User: What chemical problem does this site pose? The target is a PD-(D/E)XK nuclease family protein from the Terrabacteria group, possibly just one domain, and the binder is a 64-residue minibinder.

Target: MTTQTYTLSKLQMFDECPQKYKLCYIDKVHIIENINNSASQKGNNLHNLINYYLKGMDVSRLISALTPQEKLLWHNFITSDVKNYKFVSSEYSFNLKLDEYWLTGRIDALFEYGGDYIILDWKTGENFLPENVKFQTSFYLLCMYEILKSKNLIKKPEELSLNYMDLTSDSIVKIKFDEDSYMQYKNLILTIINKINEGKNFFCNKTSKCKLCKYYRACPYL

Starting binder: RRREFLFSVRFDGFQIEVYVSRRHLRDLGDDDFARAFFFAALFLRRFNGLTEDEFLRLFRRALR

Predicted complex (target, then binder):
């Protein structure tokens, strides 16, 4: 069985630059690069602790192993409004069939409150906002709305929110979309997928970021 | 209670609500807007795909 799966990363790369997508996923140009792992490791420790806590595991040993800074972030999490919400799932991986295509992803957590659903995405300072926050937000709201609607758990897009929680500053951004924007972003995602499947050469979106593109030397337009 | 509602805006079909910690509001030594609202400012800038200069111009107009 061939898996034709579309992730946030694939779709976002095409939206950013169709030529970059082609070099990466179609031509499969291999670029040797140095990868910075330190930030992801630190965020993973606290991120994992929160996940285990939400799942009901005993995390007392993990708490005692936190640095003083991590303990502050942990405190900001456990004293937040999250304690008042009904837990549904954490590190929730989804597979959504949209038309004939499969969209896959993972959210940090899903909660229910008063008949509404809340996607929670927490930031620890070692993980941070993407450059295109609107695209990420659109992708997760679209996917989770389709899933929850298909399960008859919600009827309107306004019954779902995505909450970005910054544990460092102890701040929250809550985002909802409506029926019109749901349809707009659904059509955008399907348009991107359809363009990818047409299999034609992809033009370059030349920007100042091209000098930082890992495909700079391989790109025919540069 | 701990978090103060800062503002709400509707943009590109999204309803966006921002809440910041009351503690961070009180910790401003000099009234440095960027420090107190760093995450919210970064979020809105990246949500709108704006440069720092474009965001500052738009934000000042919204305050009126």
């Amino acid at each position: 069985m061939t898996t034709q799966t579309y992730t946030l990363s694939k779709l976002q790369m095409f939206d950013e630059c169709p030529q970059k997508y082609k070099l990466c996923y179609i031509d499969k140009v291999h670029i040797i690069e140095n990868i910075n792992n330190s930030a992801s490791q630190k965020g993973n420790n606290l991120h994992n602790l929160i996940n285990y806590y939400l799942k009901g595991m005993d995390v007392s040993r993990l708490i005692s192993a936190l640095t003083p800074q991590e303990k502050l972030l942990w405190h900001n999490f456990i004293t937040s409004d999250v304690k008042n919400y009904k837990f549904v799932s954490s590190e929730y991986s989804f597979n959504l069939k949209l038309d004939e295509y499969w969209l896959t992803g993972r959210i940090d957590a899903l909660f229910e409150y008063g008949g509404d659903y809340i996607i929670l995405d927490w930031k620890t300072g070692e993980n941070f906002l993407p450059e295109n926050v609107k695209f990420q937000t659109s992708f997760y709201l679209l996917c989770m709305y389709e899933i929850l609607k298909s399960k008859n758990l919600i009827k309107k897009p306004e019954e779902l929110s995505l909450n970005y929680m910054d544990l460092t500053s102890d701040s929250i951004v809550k985002i909802k979309f409506d029926e019109d924007s749901y349809m707009q972003y659904k059509n955008l995602i399907l348009t991107i997928i359809n363009k990818i499947n047409e299999g034609k050469n992809f033009f370059c979106n030349k920007t100042s970021k091209c000098k930082l593109c890992k495909y700079y030397r391989a790109c025919p337009y540069l | 209670r701990r978090r103060e509602f800062l503002f709400s805006v509707r943009f590109d079909g999204f309803q966006i609500e921002v809440y910041v910690s009351r503690r961070h509001l009180r910790d401003l030594g000099d009234d440095d807007f960027a420090r107190a609202f760093f995450f919210a400012a970064l979020f809105l800038r990246r949500f709108n795909g704006l440069t720092e200069d474009e965001f500052l111009r738009l934000f000042r107009r919204a305050l009126r």

Expert: The site combines a strand edge offering backbone hydrogen bonds, hydrophobic side chains and scattered charges. A binder has to cover the greasy parts while satisfying the polar groups it takes from water. All structures and effects on binding here are computed, not measured. Positions up to 64 are the binder's; every target residue mentioned is numbered higher.

User: The first trial makes R2W, F39S and F47Y. R2 contacts T79 and D170, F39 lies on L129, D166 and V173, and F47 on V133, K134 and T137. Would this variant be expected to outcompete the start?

Expert: No, it is predicted to lose heavily, with no reliable docking arrangement. Losing a salt bridge and altering two hydrophobic contacts could each contribute.

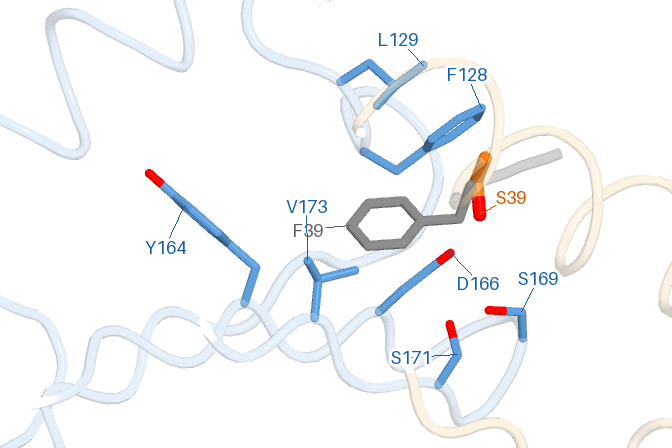
F39S near target L129, Y164 and V173, with old side chains gray, new ones orange and target residues blue. In every panel, a dashed line is a polar contact in that particular model; some don't hold up in repeat predictions, and the text doesn't count them.

User: Next are D12L, E17L and F43Q. D12 salt-bridges K134, E17 pairs backbones with K174, and F43 nestles among L129, V133, Y164, V173 and I175. Does this tend to improve or spoil predicted binding?

Expert: It tends to spoil it badly, and again the placement is uncertain. Polar glutamine in that hydrophobic pocket is a likely culprit, though not an isolated one.

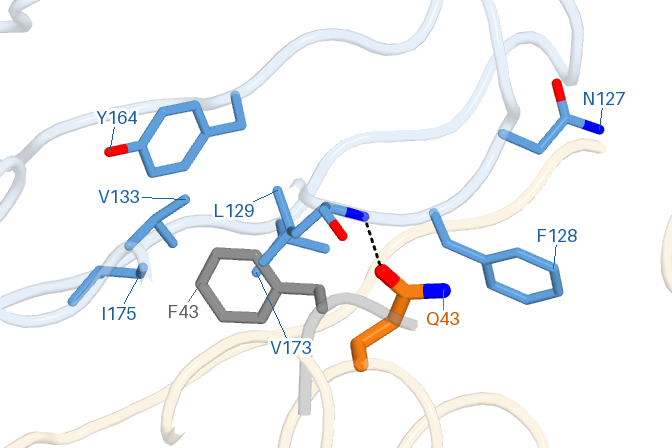
F43Q near target L129, V133, Y164, V173 and I175.

User: Take H24R, D32A and L58M. Only H24 steadily touches the target, at S169. Tell me plainly whether they help or harm modelled binding.

Expert: Neither, really, in the prediction. R24 rests against D170, while R2 loses its bonds to T79 and D170, perhaps an even trade. The start remains the running best.

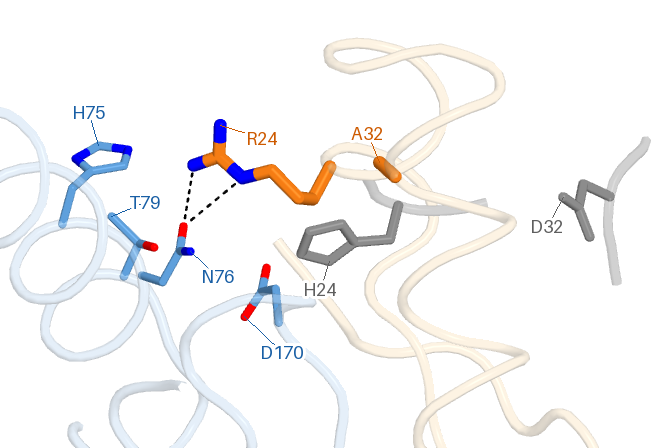
H24R and D32A, with the old binder laid onto the new pose, and target N76, T79 and D170.

User: Now R2K, R3Y and Q15T. R2 contacts T79 and D170, R3 contacts D170 and I172, and Q15 pairs backbones with K176. Is predicted affinity enhanced?

Expert: Yes, the predicted gain is large, and all three carry forward. K2 keeps arginine's partners and adds a hydrogen bond to the N76 backbone. Y3 spreads across S80, D81, D170 and I172, hydrogen-bonding to D170, while T15 keeps the pairing. A ring with a polar tip plausibly suits this mixed surface, but the credit is shared.

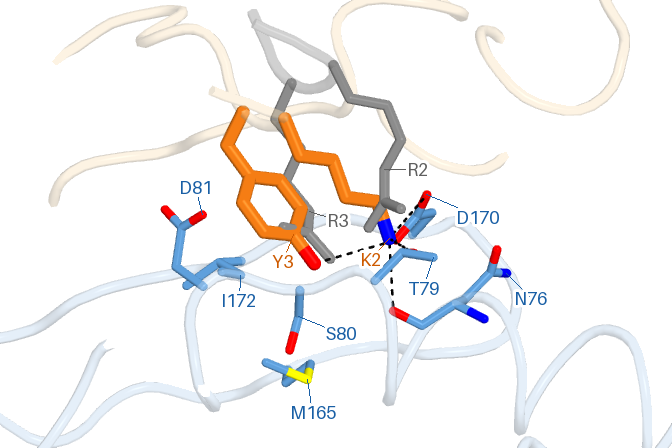
R3Y and R2K near target N76, T79, S80, D81, D170 and I172.

User: R46 salt-bridges E131 and hydrogen-bonds to the L129 backbone. Is modelled binding preserved, improved or reduced following R46E alone?

Expert: Reduced, as modelled. E46 merely rests on L129. Glutamate cannot donate that hydrogen bond and puts negative charge near E131, which probably explains the loss.

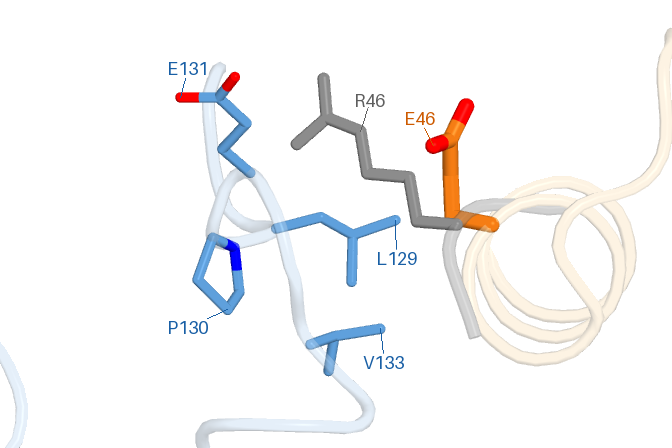
R46E near target L129, P130 and E131.

User: Consider F14Y, V18W and F39Y. F14 sits against L141, I175 and F177, V18 grazes I172 and V173, and F39 covers L129, D166 and V173. Would this be expected to beat the running best?

Expert: No, plausibly it would lose. Y14 hydrogen-bonds to S138 but leaves L141 and I175, W18 touches V173, and Y39 has no lasting contact. The added hydroxyls may fit these hydrophobic spots poorly.

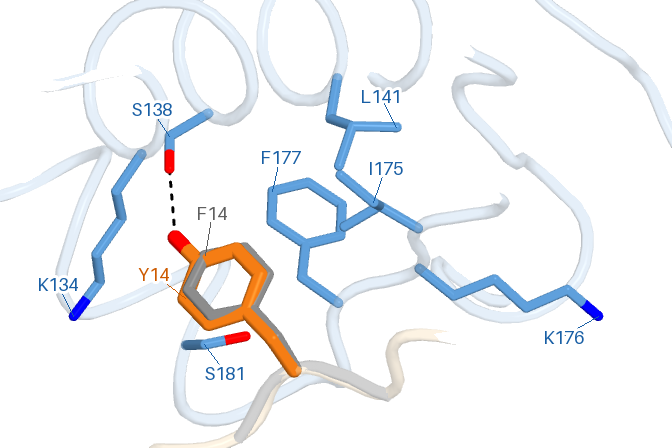
F14Y near target S138, L141, I175 and F177.

User: Another trial joins F39Y to R10Y and S21D. R10 salt-bridges D178, and S21 pairs backbones with D170. Does predicted binding improve or suffer?

Expert: It is predicted to suffer. Y10 hydrogen-bonds to D178, D21 brings like charge beside D170, and Y39 retains only D166. The R46 salt bridge also disappears. Repulsion and poorer packing are both plausible causes.

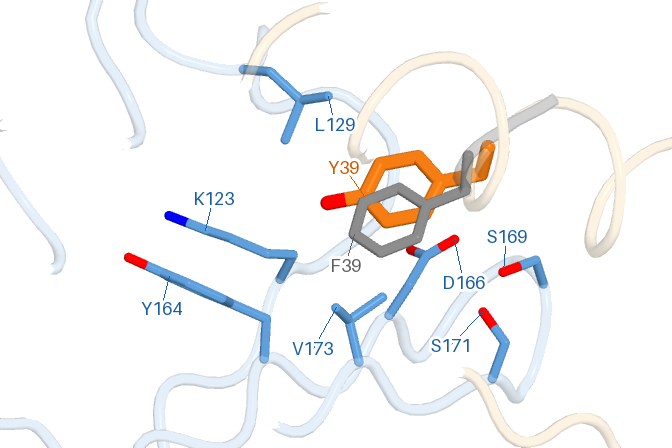
F39Y near target L129, D166 and V173.

User: F38 has no steady contact with the target. Does F38R help or harm in the model?

Expert: It helps predicted binding and joins the running best. R38 makes no steady contact either. Elsewhere, S21 gains a hydrogen bond to D170 and R23 leaves that residue, but the contacts do not clearly explain the gain.

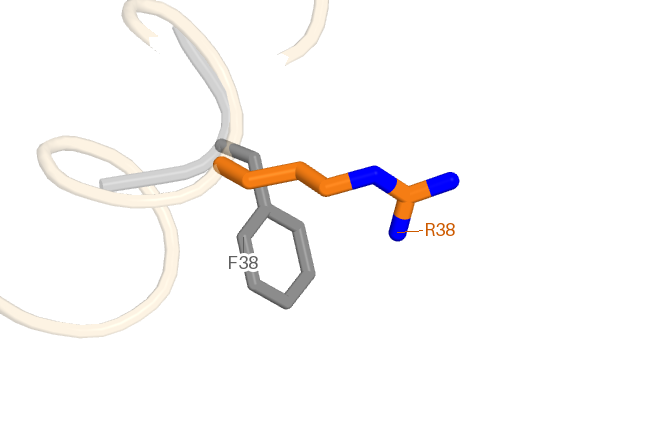
F38R, with no target residue close enough to draw.

User: What about S21I, F39L and F43L? S21 bonds to D170, and the two rings cover the patch around L129 and V173. Is computed affinity enhanced?

Expert: No, it is predicted to fall sharply. L39 touches only F128, and L43 only L129. I21 keeps the backbone pairing without serine's extra hydrogen bond, and K2 loses its polar contacts. Leucine is hydrophobic but may be too small to span this patch.

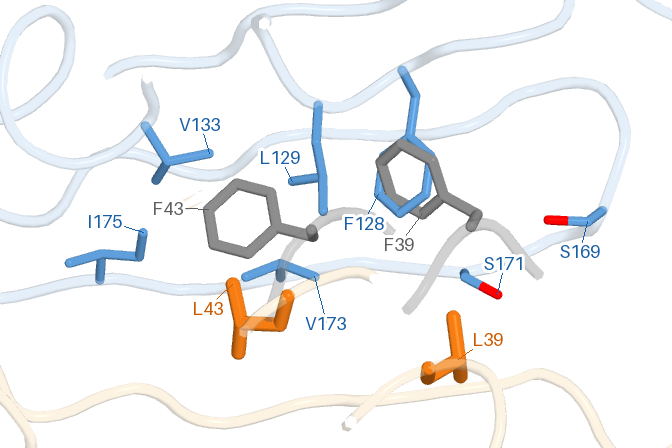
F43L and F39L near target F128, L129, V133 and V173.

User: Then come E17D, L42F and F43W. E17 pairs with K174, L42 touches L129, and F43 fills its pocket. Is predicted binding preserved, improved or reduced?

Expert: Greatly reduced, the predictions say. D17 and F42 keep their partners, but W43 reaches K123 and gives up L129 and I175. R46 loses its bonds to L129 and E131, so the bulkier pair may displace the helix.

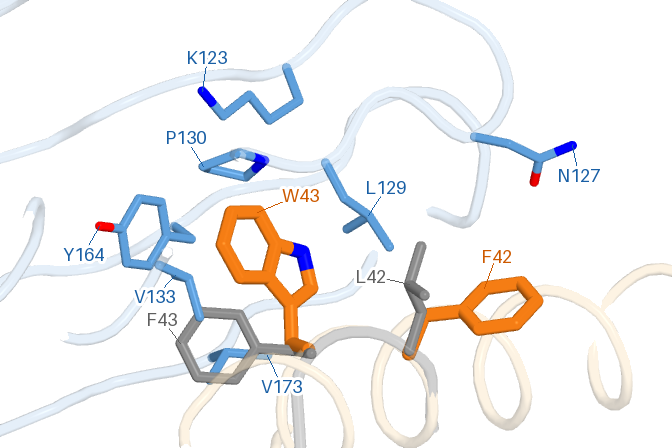
F43W and L42F near target K123, L129, V133 and Y164.

User: Next are R1S, S21P and D32R. Of these positions, only S21 has a steady partner, D170. Would the variant be expected to outcompete the running best?

Expert: Yes, plausibly it would, and all three carry forward. S1 hydrogen-bonds to D81, and R32 brushes S169. P21 stays against D170 without either of serine's hydrogen bonds. The new bond or a stiffer strand end might help; the trial cannot separate them.

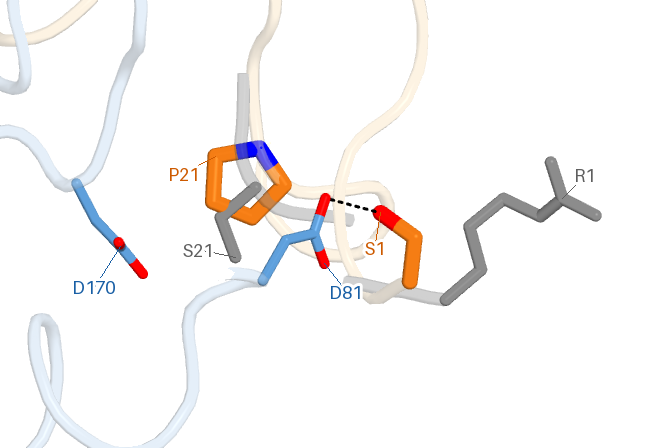
S21P and R1S near target D170 and D81.

User: F7V, I16V and A40G all shrink side chains. I16 rests on I175; the others lack steady contacts. Does this improve or spoil modelled binding?

Expert: It seems to do neither in the model, so nothing is adopted. V16 still reaches I175, which may be enough, although F11, F14 and H24 each shed a contact.

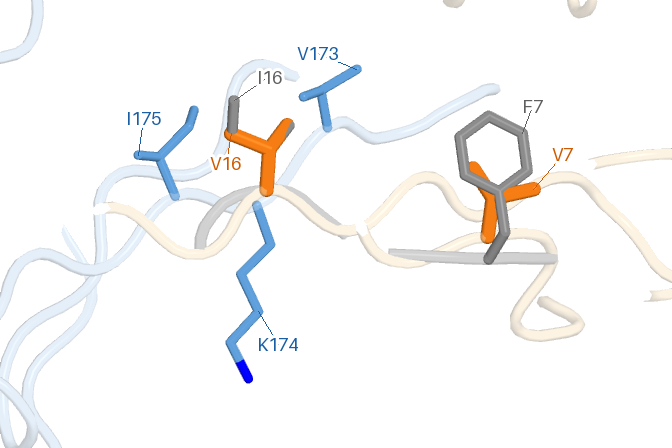
I16V and F7V near target V173, K174 and I175.

User: Take V18F, F33L and F43H. V18 grazes I172 and V173, F33 has no regular partner, and F43 occupies the hydrophobic pocket. Do they help or harm the prediction?

Expert: They harm predicted binding. F18 meets V173 and L33 stays out of contact. H43 keeps L129, Y164 and V173 but misses V133 and I175, suggesting that a smaller, more polar ring fills the pocket less well.

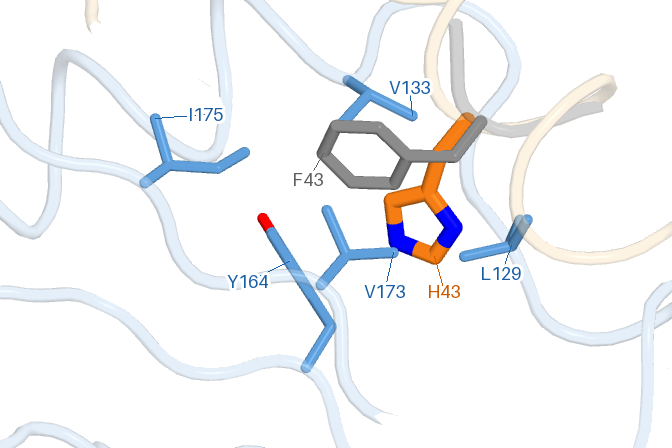
F43H near target L129, V133, Y164, V173 and I175.

User: Now R10E, F11R and D12G. R10 salt-bridges D178, F11 leans on K134, and D12 salt-bridges K134. Is predicted affinity enhanced?

Expert: No, it is computed to be comparable, and the running best stands. Both salt bridges vanish, R11 has no steady partner, and G12 skims S181. F14 also slips off L141 and I175, while R35 gains T168. The bridges appear dispensable, perhaps because water competes for those charges.

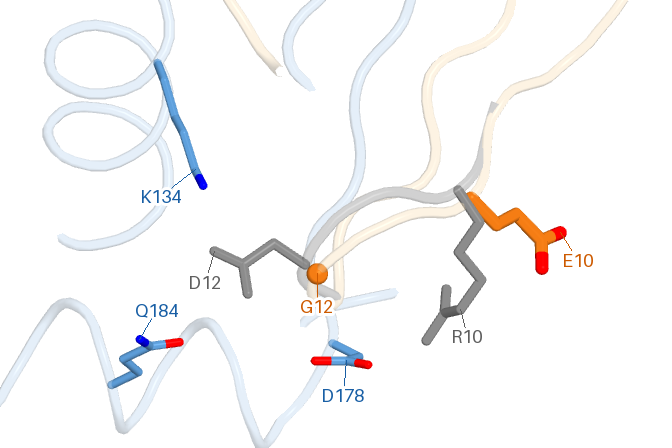
D12G and R10E near target K134, D178 and Q184.

User: Y3D, T15R and R46E come together. Y3 contacts S80, D81, D170 and I172, T15 pairs with K176, and R46 holds L129 and E131. Is modelled binding preserved, improved or reduced?

Expert: Severely reduced, as modelled. R15 keeps the pairing, but D3 loses hold, E46 only skims the surface, and S1 and K2 lose hydrogen bonds. R46E already hurts alone, and aspartate near D81 and D170 probably adds repulsion.

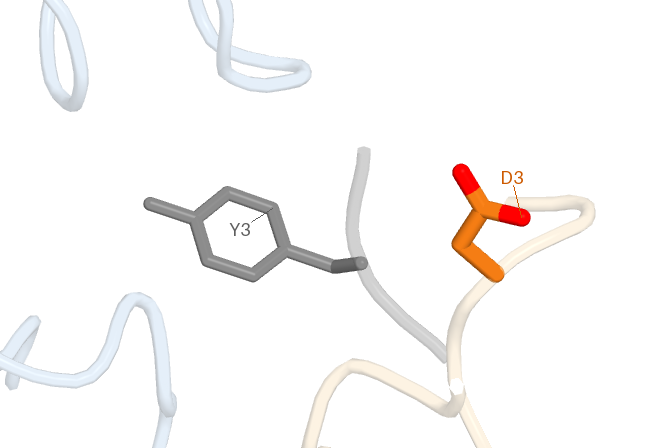
Y3D, with the old binder laid onto the new pose and no target residue close enough to draw.

User: Consider F11I, E17Q and R46G, whose old residues contact K134, K174, and L129 with E131, respectively. Would this be expected to beat the running best?

Expert: No, it is predicted to lose. I11 leaves K134, Q17 keeps the pairing, and G46 loses arginine's bonds. F39, L42 and F43 all come off L129, so R46 may help seat the helix.

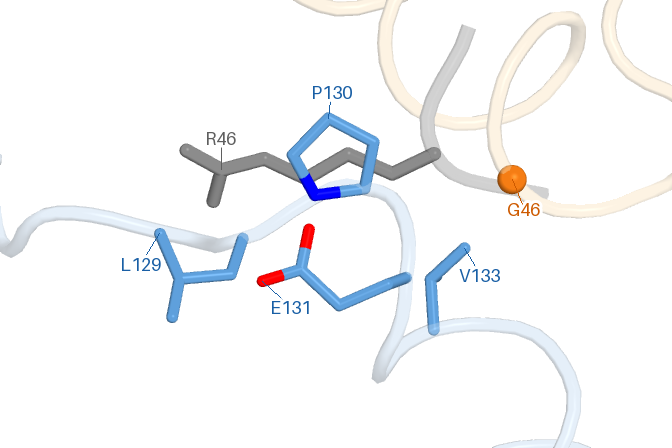
R46G near target L129, P130 and E131.

User: What of Y3R, I16Y and R35K? Y3 contacts S80, D81, D170 and I172, I16 touches I175, and R35 touches S169. Does predicted binding improve or suffer?

Expert: It suffers greatly in the prediction. R3 salt-bridges D170 and bonds to the N76 backbone, but S1 loses D81 and K2 loses N76. Y16 stays on I175, and K35 loses S169. Arginine may compete with K2 where tyrosine complements it, though the other replacements could share the blame.

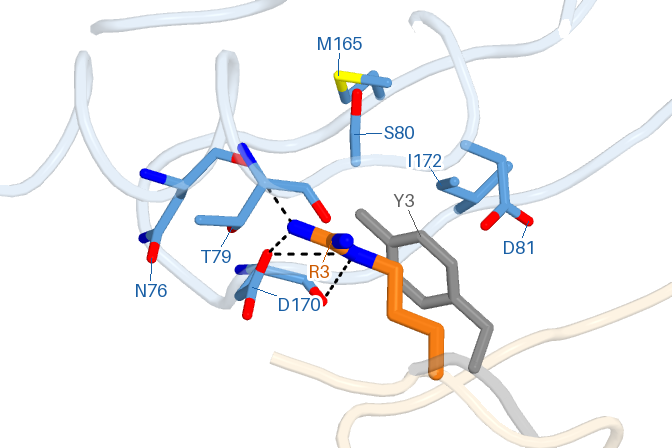
Y3R near target N76, S80, D81, D170 and I172.

User: Which design is best overall, and what does this target want?

Expert: The best carries R1S, R2K, R3Y, Q15T, S21P, D32R and F38R. It is predicted to bind far better than the start, with a confidently modelled interface.

Final binder: SKYEFLFSVRFDGFTIEVYVPRRHLRDLGDDRFARAFRFAALFLRRFNGLTEDEFLRLFRRALR

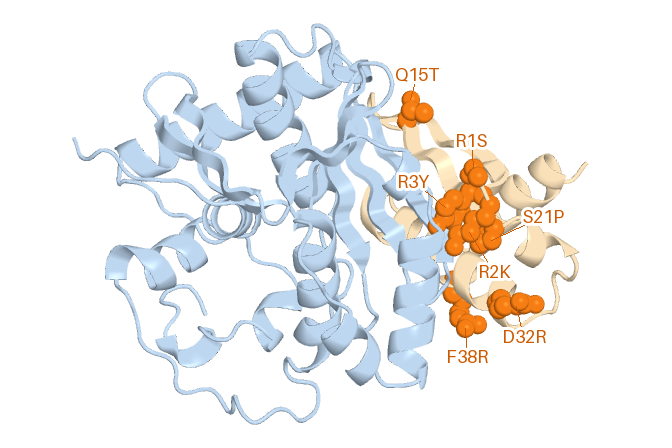
The final complex, with the target pale blue, the binder pale orange and side chains changed from the start as orange spheres.

The predictions favor a binder strand that pairs through positions 15, 17 and 19 with target K176, K174 and I172. Beside it, they favor phenylalanine at 39 and 43, covering the patch around L129 and V173, with F14 and F47 covering I175 and its neighbors. Every variant replacing F39 or F43 fares worse, though always alongside other replacements.

They also favor arginine at 46, facing E131 and the L129 backbone, and S1, K2 and Y3 as hydrogen-bond donors around N76, T79, D81 and D170. Arginine is preferred to phenylalanine at 38 for unclear reasons, while positions 10 to 12 appear tolerant. The predictions argue against acidic side chains near E131, D81 or D170, and against polar, undersized or oversized ones in the hydrophobic pocket.